Mutating a helical minibinder against a DUF3293 protein

The target is a DUF3293 domain-containing protein from Alphaproteobacteria. The site combines an exposed strand near its C-terminus with neighbouring helices and loops.

Target sequence: MSGFDPKLLNAYQQTQYVALDGKRTATARIMADPGDIDGLLEKRGAAELVFITAWNPRSIPATQAANEAAHARLIDILEDEDLDYVPAELRPATKEWPVEKGVAIFDLAPFDALQLAEMLGQYAIVWQGQGQPAQLLFTRLALV

Starting binder, 75 residues: MTFKEKLEAQIKAFFESIDKDSEEGIKLLGEQLKNNYEIYKEGYKDELSEETLEEIDELLEEVEEEVEELLEELR

In silico complex, binder last:
Amino acid sequence: MSGFDPKLLNAYQQTQYVALDGKRTATARIMADPGDIDGLLEKRGAAELVFITAWNPRSIPATQAANEAAHARLIDILEDEDLDYVPAELRPATKEWPVEKGVAIFDLAPFDALQLAEMLGQYAIVWQGQGQPAQLLFTRLALV
Amino acid sequence: MTFKEKLEAQIKAFFESIDKDSEEGIKLLGEQLKNNYEIYKEGYKDELSEETLEEIDELLEEVEEEVEELLEELR
Repeated sequence: MSGFDPKLLNAYQQTQYVALDGKRTATARIMADPGDIDGLLEKRGAAELVFITAWNPRSIPATQAANEAAHARLIDILEDEDLDYVPAELRPATKEWPVEKGVAIFDLAPFDALQLAEMLGQYAIVWQGQGQPAQLLFTRLALV
Repeated sequence: MTFKEKLEAQIKAFFESIDKDSEEGIKLLGEQLKNNYEIYKEGYKDELSEETLEEIDELLEEVEEEVEELLEELR
């Protein structure tokens, strides 16, 4: 049996995925309404974005030091690939789950984003295209 | 369990974890899983056997069937 607990699906679906663009924020929710993400995409001249975190691989709480080191490695990868991104926070609906640091990455193809997230030990990413609802996409760690 | 059986079990577990009284929620999960498998099918098309690609197609059909069943039960 995979290590993914389907109860995590509900937690992921209720999470707010917040992109931090300077003093402004844009929030994605797993729902039909695109919200203010369309505005962020237009501002950046991007067709789509993905939310990814390196924190707490396999949804198992890690130490703050381990999480910050994993995040720093993620940032190094993004810089090396010359990808456009902003900081992000993944804010769960309940206090049962911690707020996680992450990134919102512009114009990274979903397949590449899933490969990156899988390498980071993550079960899922959130993808949103211009004018489309945010979608939860699962890595092979969750699907197999 | 076989590879296909593992994926089938995960599909059912995903649908069991959502609010089955929500038509929008059922449709959204169905669309998300279909997009998910299509992304992987396209990304791995040159690496996967024809048998595995066919298994993915069967899983996509199973997602559609589960959505239809849940929506019918809702009505």

The binder's first helix lies against target Phe4, Pro6, Leu9, Phe138 and the C-terminal tail. Its second follows the target strand from Gln135 to Phe138 and reaches Phe111, Gln115 and Arg140. All structures and effects come from computational prediction, not measurement. Each trial mutates the best design so far, called the reference.

Trial 1 changes phenylalanine 14 to valine: predicted binding deteriorates versus the reference, here the starting design. Both side chains reach from the first helix to target Phe4, Leu9 and Phe138, but the smaller valine probably fills this hydrophobic patch less completely. Binder Leu7, Ala13 and Leu29 also lose contacts. Phe14 stays.

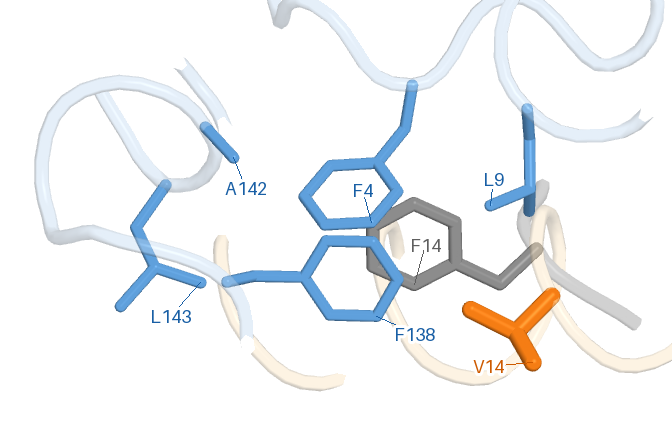
Phenylalanine 14 to valine near target Phe4, Leu9 and Phe138, with the old side chain gray, the new one orange and target residues blue. Each close-up shows one of several predicted models, with close polar atoms joined by dashes; the text goes by what most predictions agree on, which may be fewer bonds.

In trial 2, isoleucine 18 to valine is predicted to be binding-neutral. This loop isoleucine only grazes target Leu9 and Gln13, and valine makes no lasting contact, so there seems little to lose. The reference is unchanged.

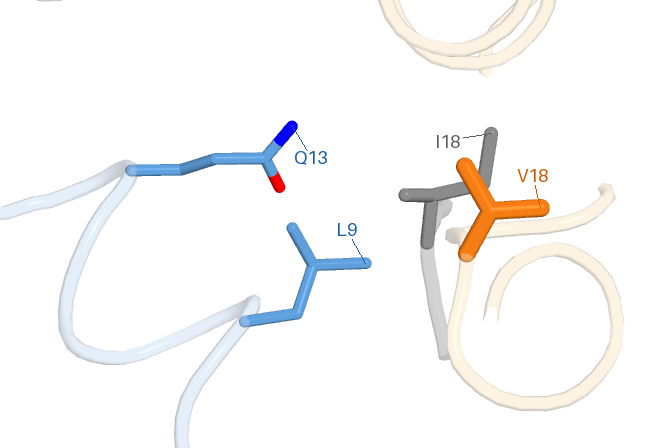
Isoleucine 18 to valine, with target Leu9 and Gln13.

With asparagine 36 to phenylalanine applied in trial 3, modelled binding is greatly reduced. Asn36, on the binder's second helix, rests against target Leu137 and Phe138 and hydrogen-bonds to the Phe138 backbone. A phenyl ring cannot make that bond, which may explain the loss, but the mutant cannot be placed reliably enough to read its contacts. Asn36 stays.

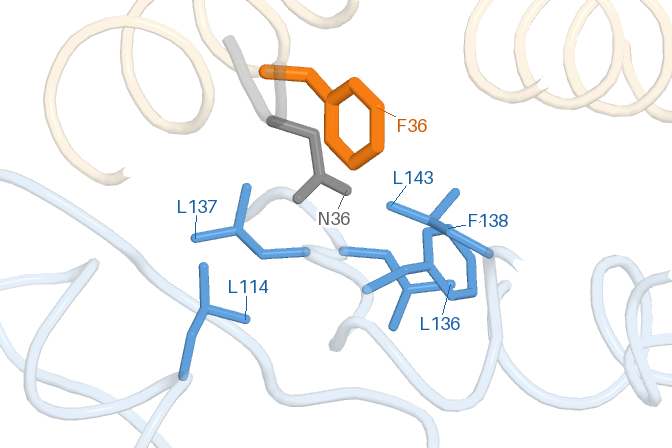
Asparagine 36 to phenylalanine, with target Leu136, Leu137 and Phe138.

Trial 4 pairs phenylalanine 3 to glycine with tyrosine 40 to glutamine, and predicted binding strength is lower than for the reference. In the first helix, glycine gives up the contact with target Val144. In the second, Tyr40 lies among target Phe111, Leu114, Thr139, Arg140 and Leu143 and bonds to the Arg140 backbone. Glutamine bonds to the target's Phe138 backbone instead and loses that packing. Removing either ring could be responsible, and neither mutation is kept.

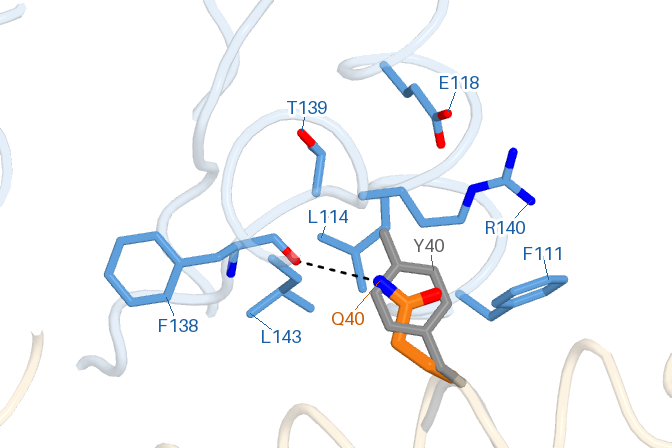
Tyrosine 40 to glutamine, with target Phe111, Leu114, Phe138 and Arg140.

Trial 5 combines alanine 13 to methionine and tyrosine 40 to tryptophan: computed binding improves over the reference. On the first helix, alanine reaches only target Pro6, whereas methionine also covers Phe4, Asp5 and Leu9. Tryptophan hydrogen-bonds to the target's Phe138 backbone, as glutamine does, but also lies against Phe138, Thr139, Arg140 and Leu143. The binder shifts, and its Tyr44 gains hydrogen bonds to target Glu118 and Arg140, while contact with target Val144 is lost. The gain cannot be assigned to either mutation alone. Both enter the reference.

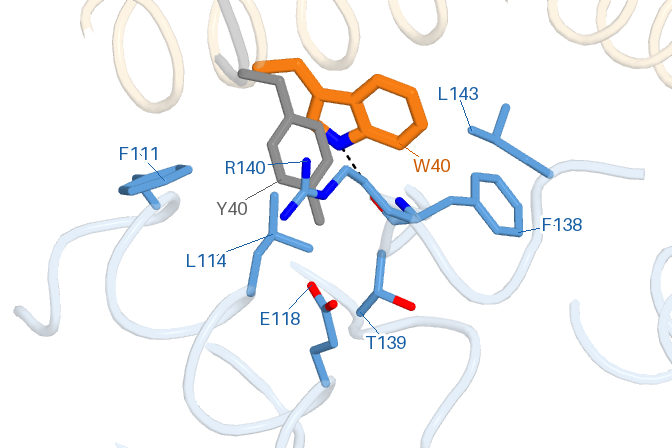
Tyrosine 40 to tryptophan, with target Phe138, Thr139, Arg140 and Leu143.

In trial 6, tyrosine 44 to glutamate is predicted to hinder binding. Late in the second helix, the tyrosine leans on target Phe111 and Arg140 and hydrogen-bonds to Gln115, Glu118 and Arg140. Glutamate still touches Phe111 and forms a salt bridge with Arg140, but binder Glu47 loses its own bridge to that arginine. Trading one charge pair for another apparently does not make up for the lost hydrogen bonds. Tyr44 stays.

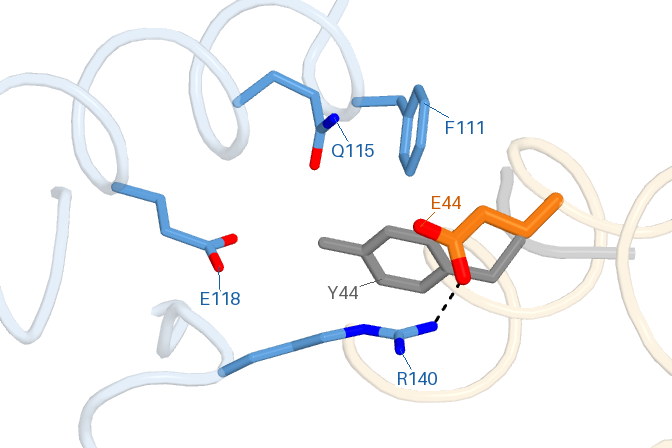
Tyrosine 44 to glutamate, with target Phe111, Gln115, Glu118 and Arg140.

With glutamine 10 to leucine applied in trial 7, binding is expected to be enhanced. The glutamine, in the first helix, merely brushes the target's tail, while leucine settles against target Phe4, Phe138 and Leu143. Binder Leu7 and Tyr37 also gain contact with Phe138. A nonpolar side chain probably suits this hydrophobic cluster better than an amide, which needs hydrogen-bond partners when buried. Leu10 joins the reference.

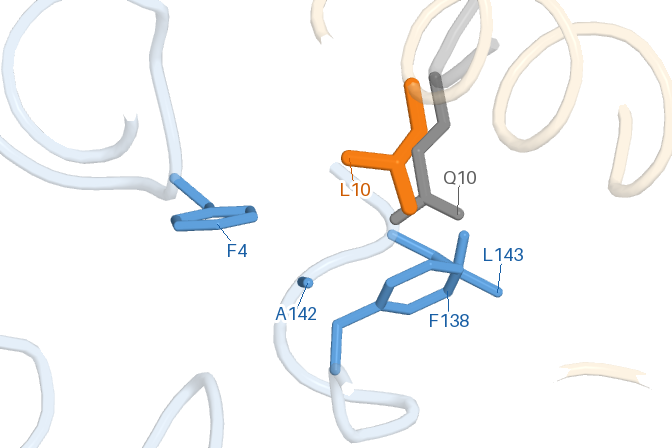
Glutamine 10 to leucine, with target Phe4, Phe138 and Leu143.

In trial 8, computed binding strength for the leucine 28 to glutamine variant seems level with the reference. Either side chain, early in the second helix, contacts target Met31 and Pro133. The spot may be exposed enough to accept a polar group. Leu28 is retained.

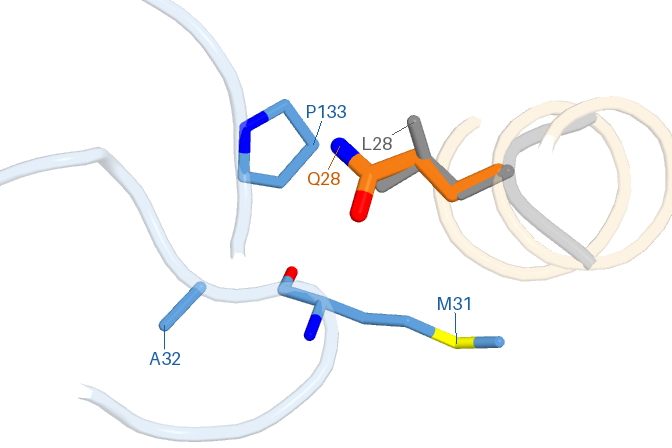
Leucine 28 to glutamine, with target Met31, Ala32 and Pro133.

Trial 9 changes glutamine 32 to methionine: predicted binding deteriorates sharply. From the second helix, the glutamine lies along target Gln135 and Leu136 and hydrogen-bonds to the Leu136 backbone. Methionine preserves the packing but not the bond. Binder Asn36 picks up a bond to that backbone, apparently without compensating, and binder Leu7, Phe14 and Leu29 lose contacts. The amide seems to matter more than length here, and Gln32 stays.

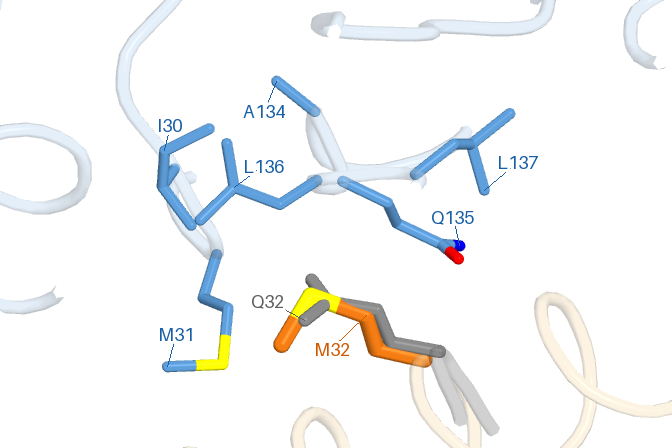
Glutamine 32 to methionine, with target Gln135, Leu136 and Leu137.

In trial 10, isoleucine 39 to leucine is modelled as binding-neutral. This second-helix position keeps target Pro110 and exchanges Phe111 for Leu114, plausibly an even trade of hydrophobic contacts. The reference keeps Ile39.

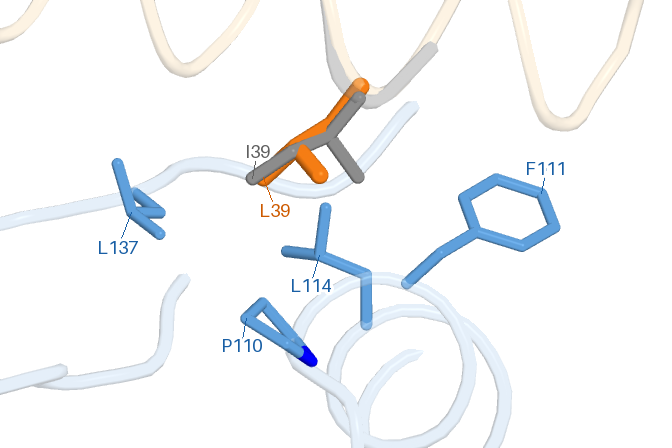
Isoleucine 39 to leucine, with target Pro110, Phe111 and Leu114.

With glutamate 24 to lysine applied in trial 11, predicted binding is roughly maintained. Near the start of the second helix, the mutation turns a like-charge encounter with target Asp33 into a salt bridge. That looks favorable, but water may screen charges at the rim of the interface enough to leave little benefit. The mutation is not kept.

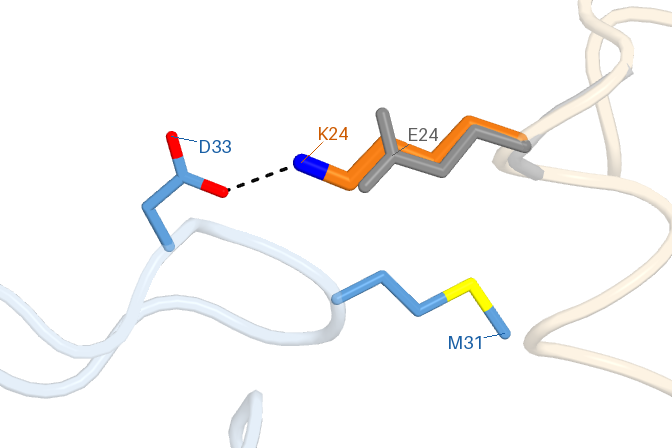
Glutamate 24 to lysine, with target Met31 and Asp33.

Trial 12 repeats asparagine 36 to phenylalanine on the current reference, and computed binding strength is far lower. The ring fits against target Leu137, Phe138 and Leu143, but the bond to the Phe138 backbone is gone. Binder Gln32 also moves its backbone partner from target Leu136 to Ala134. Extra hydrophobic contact appears a poor substitute for bonds along the strand. Asn36 stays.

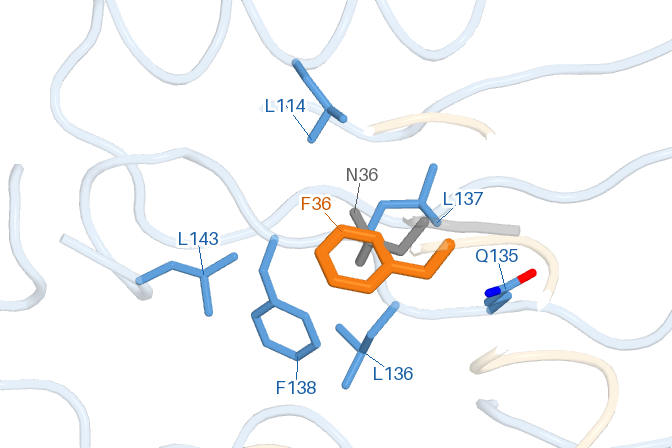
Asparagine 36 to phenylalanine, with target Leu137, Phe138 and Leu143.

Trial 13 changes tyrosine 44 to threonine: modelled binding deteriorates greatly versus the reference. Threonine retains only target Phe111. Although it has a hydroxyl, it is presumably too short to deliver it to target Gln115, Glu118 or Arg140. The mutation is dropped.

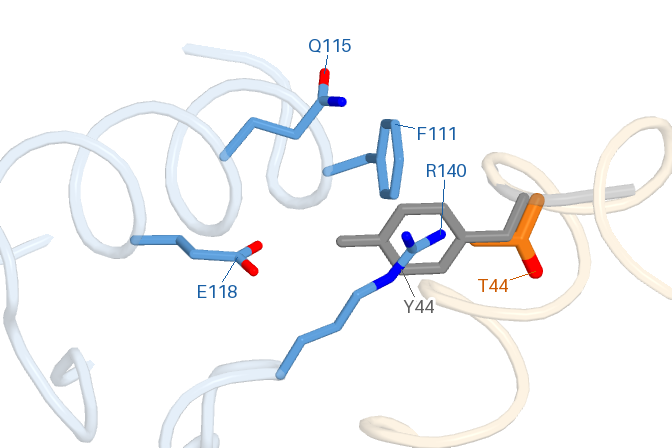
Tyrosine 44 to threonine, with target Phe111, Gln115, Glu118 and Arg140.

In trial 14, tyrosine 44 to phenylalanine is predicted to hinder binding severely. The ring still meets target Phe111 and Arg140, but without the hydroxyl the bonds to Gln115, Glu118 and Arg140 disappear. Together with the glutamate and threonine results, this suggests that the site favors a hydroxyl, able both to donate and to accept hydrogen bonds, held at the far end of a ring. Tyr44 stays.

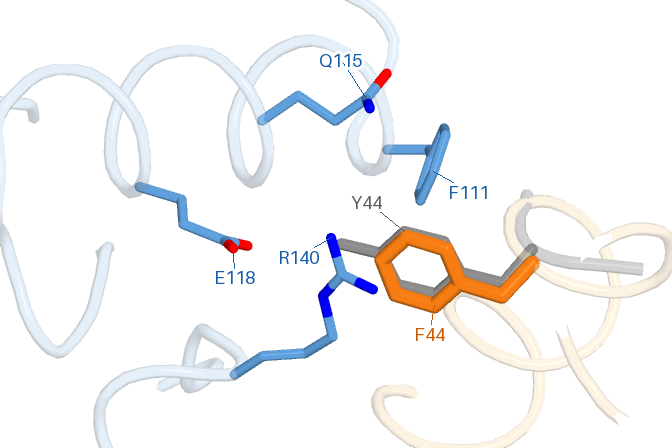
Tyrosine 44 to phenylalanine, with target Phe111, Gln115, Glu118 and Arg140.

With leucine 28 to glutamine and glutamine 32 to methionine applied in trial 15, expected binding is much reduced. Binder position 28 keeps its contacts. Methionine adds target Met31 but loses the bond to the Leu136 backbone, and binder Tyr44 loses its bond to target Glu118. The single mutations in trials 8 and 9 point to methionine as the likely cause. Neither is carried forward.

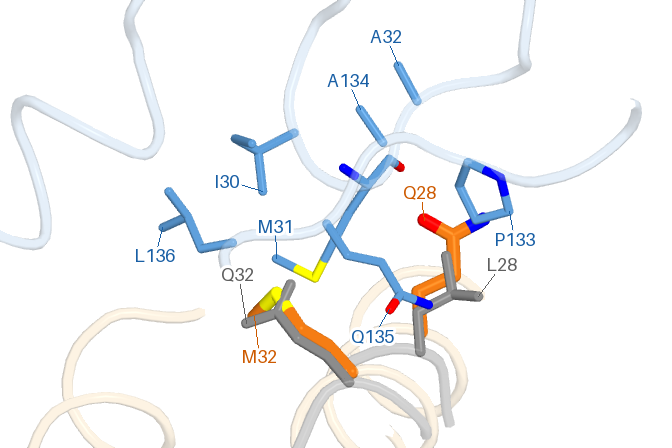
Glutamine 32 to methionine and leucine 28 to glutamine, with target Met31, Pro133, Gln135 and Leu136.

In trial 16, predicted binding strength for the leucine 48 to phenylalanine variant is higher than for the reference. The leucine, in a loop after the second helix, has no persistent target contact, and phenylalanine only skims target Arg140. The contacts do not explain the gain. Phe48 enters the reference.

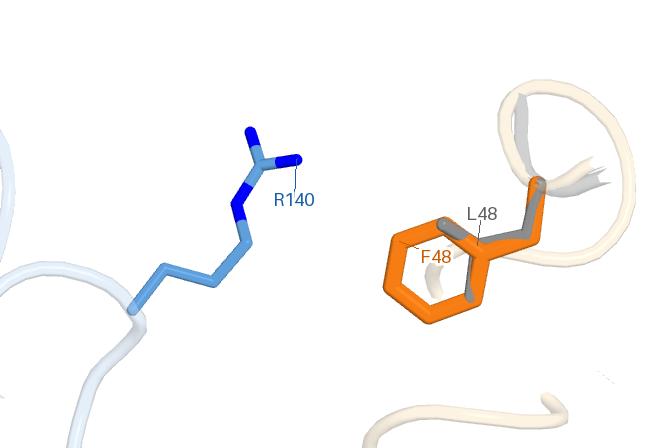
Leucine 48 to phenylalanine, with target Arg140.

Trial 17 combines glutamate 24 to lysine and glutamine 32 to methionine: computed binding deteriorates versus the reference. Lysine again pairs with target Asp33, and methionine again forfeits the bond to the target's Leu136 backbone. The drop is milder than with methionine alone, but the reference has since changed, so lysine cannot be credited. Both mutations are dropped.

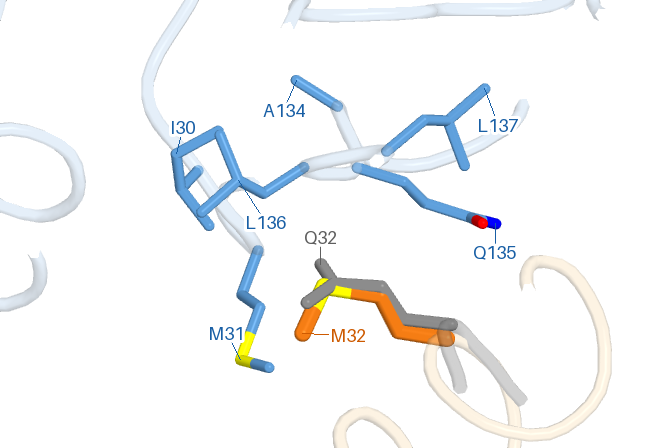
Glutamine 32 to methionine, with target Met31, Gln135 and Leu136.

In trial 18, glutamine 32 to methionine together with asparagine 36 to phenylalanine is predicted to hinder binding greatly. The side-chain bonds to the backbone of target Leu136 and Phe138 vanish. The binder's Met32 backbone bonds to target Gln135, and binder Asn35 and Ile39 reach target Trp127, but these additions apparently cannot replace the amides, in line with each mutation's result alone. The reference stands.

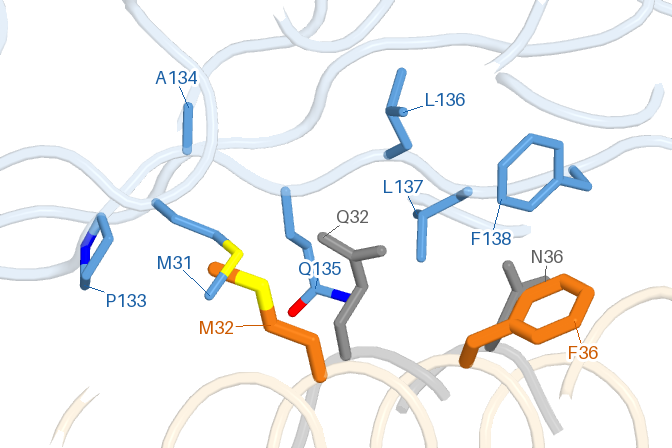
Glutamine 32 to methionine and asparagine 36 to phenylalanine, with target Met31 and Gln135 through Phe138.

The best design overall comes from trial 16 and carries alanine 13 to methionine, tyrosine 40 to tryptophan, glutamine 10 to leucine and leucine 48 to phenylalanine. Its predicted binding is far better than that of the starting design, and its interface is modelled with confidence.

Final binder: MTFKEKLEALIKMFFESIDKDSEEGIKLLGEQLKNNYEIWKEGYKDEFSEETLEEIDELLEEVEEEVEELLEELR

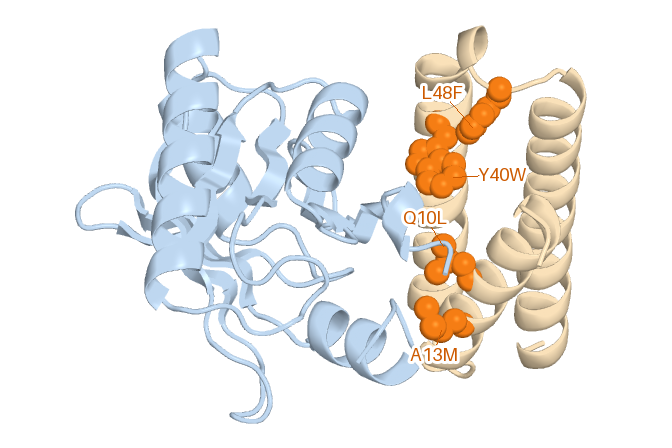
The final complex, with the target pale blue, the binder pale orange and side chains that differ from the start as orange spheres.

Against this target, the predictions favor a helix that hydrogen-bonds to the exposed strand backbone, with amides at binder positions 32 and 36 engaging target Leu136 and Phe138. They also favor tyrosine at binder position 44, its ring against target Phe111 and its hydroxyl among Gln115, Glu118 and Arg140.

Around these polar anchors, they favor substantial hydrophobic side chains, notably binder Leu10 and Phe14 over the patch formed by target Phe4, Leu9, Phe138 and Leu143. Binder Met13 and Trp40 are supported as a pair, and Phe48 helps for unclear reasons. The substitutions tried singly at binder positions 18, 24, 28 and 39 make little predicted difference, even when they add a salt bridge. The changes to avoid are shrinking binder Phe14, replacing Tyr44, and trading either strand-binding amide for a hydrophobic side chain, however well it appears to pack.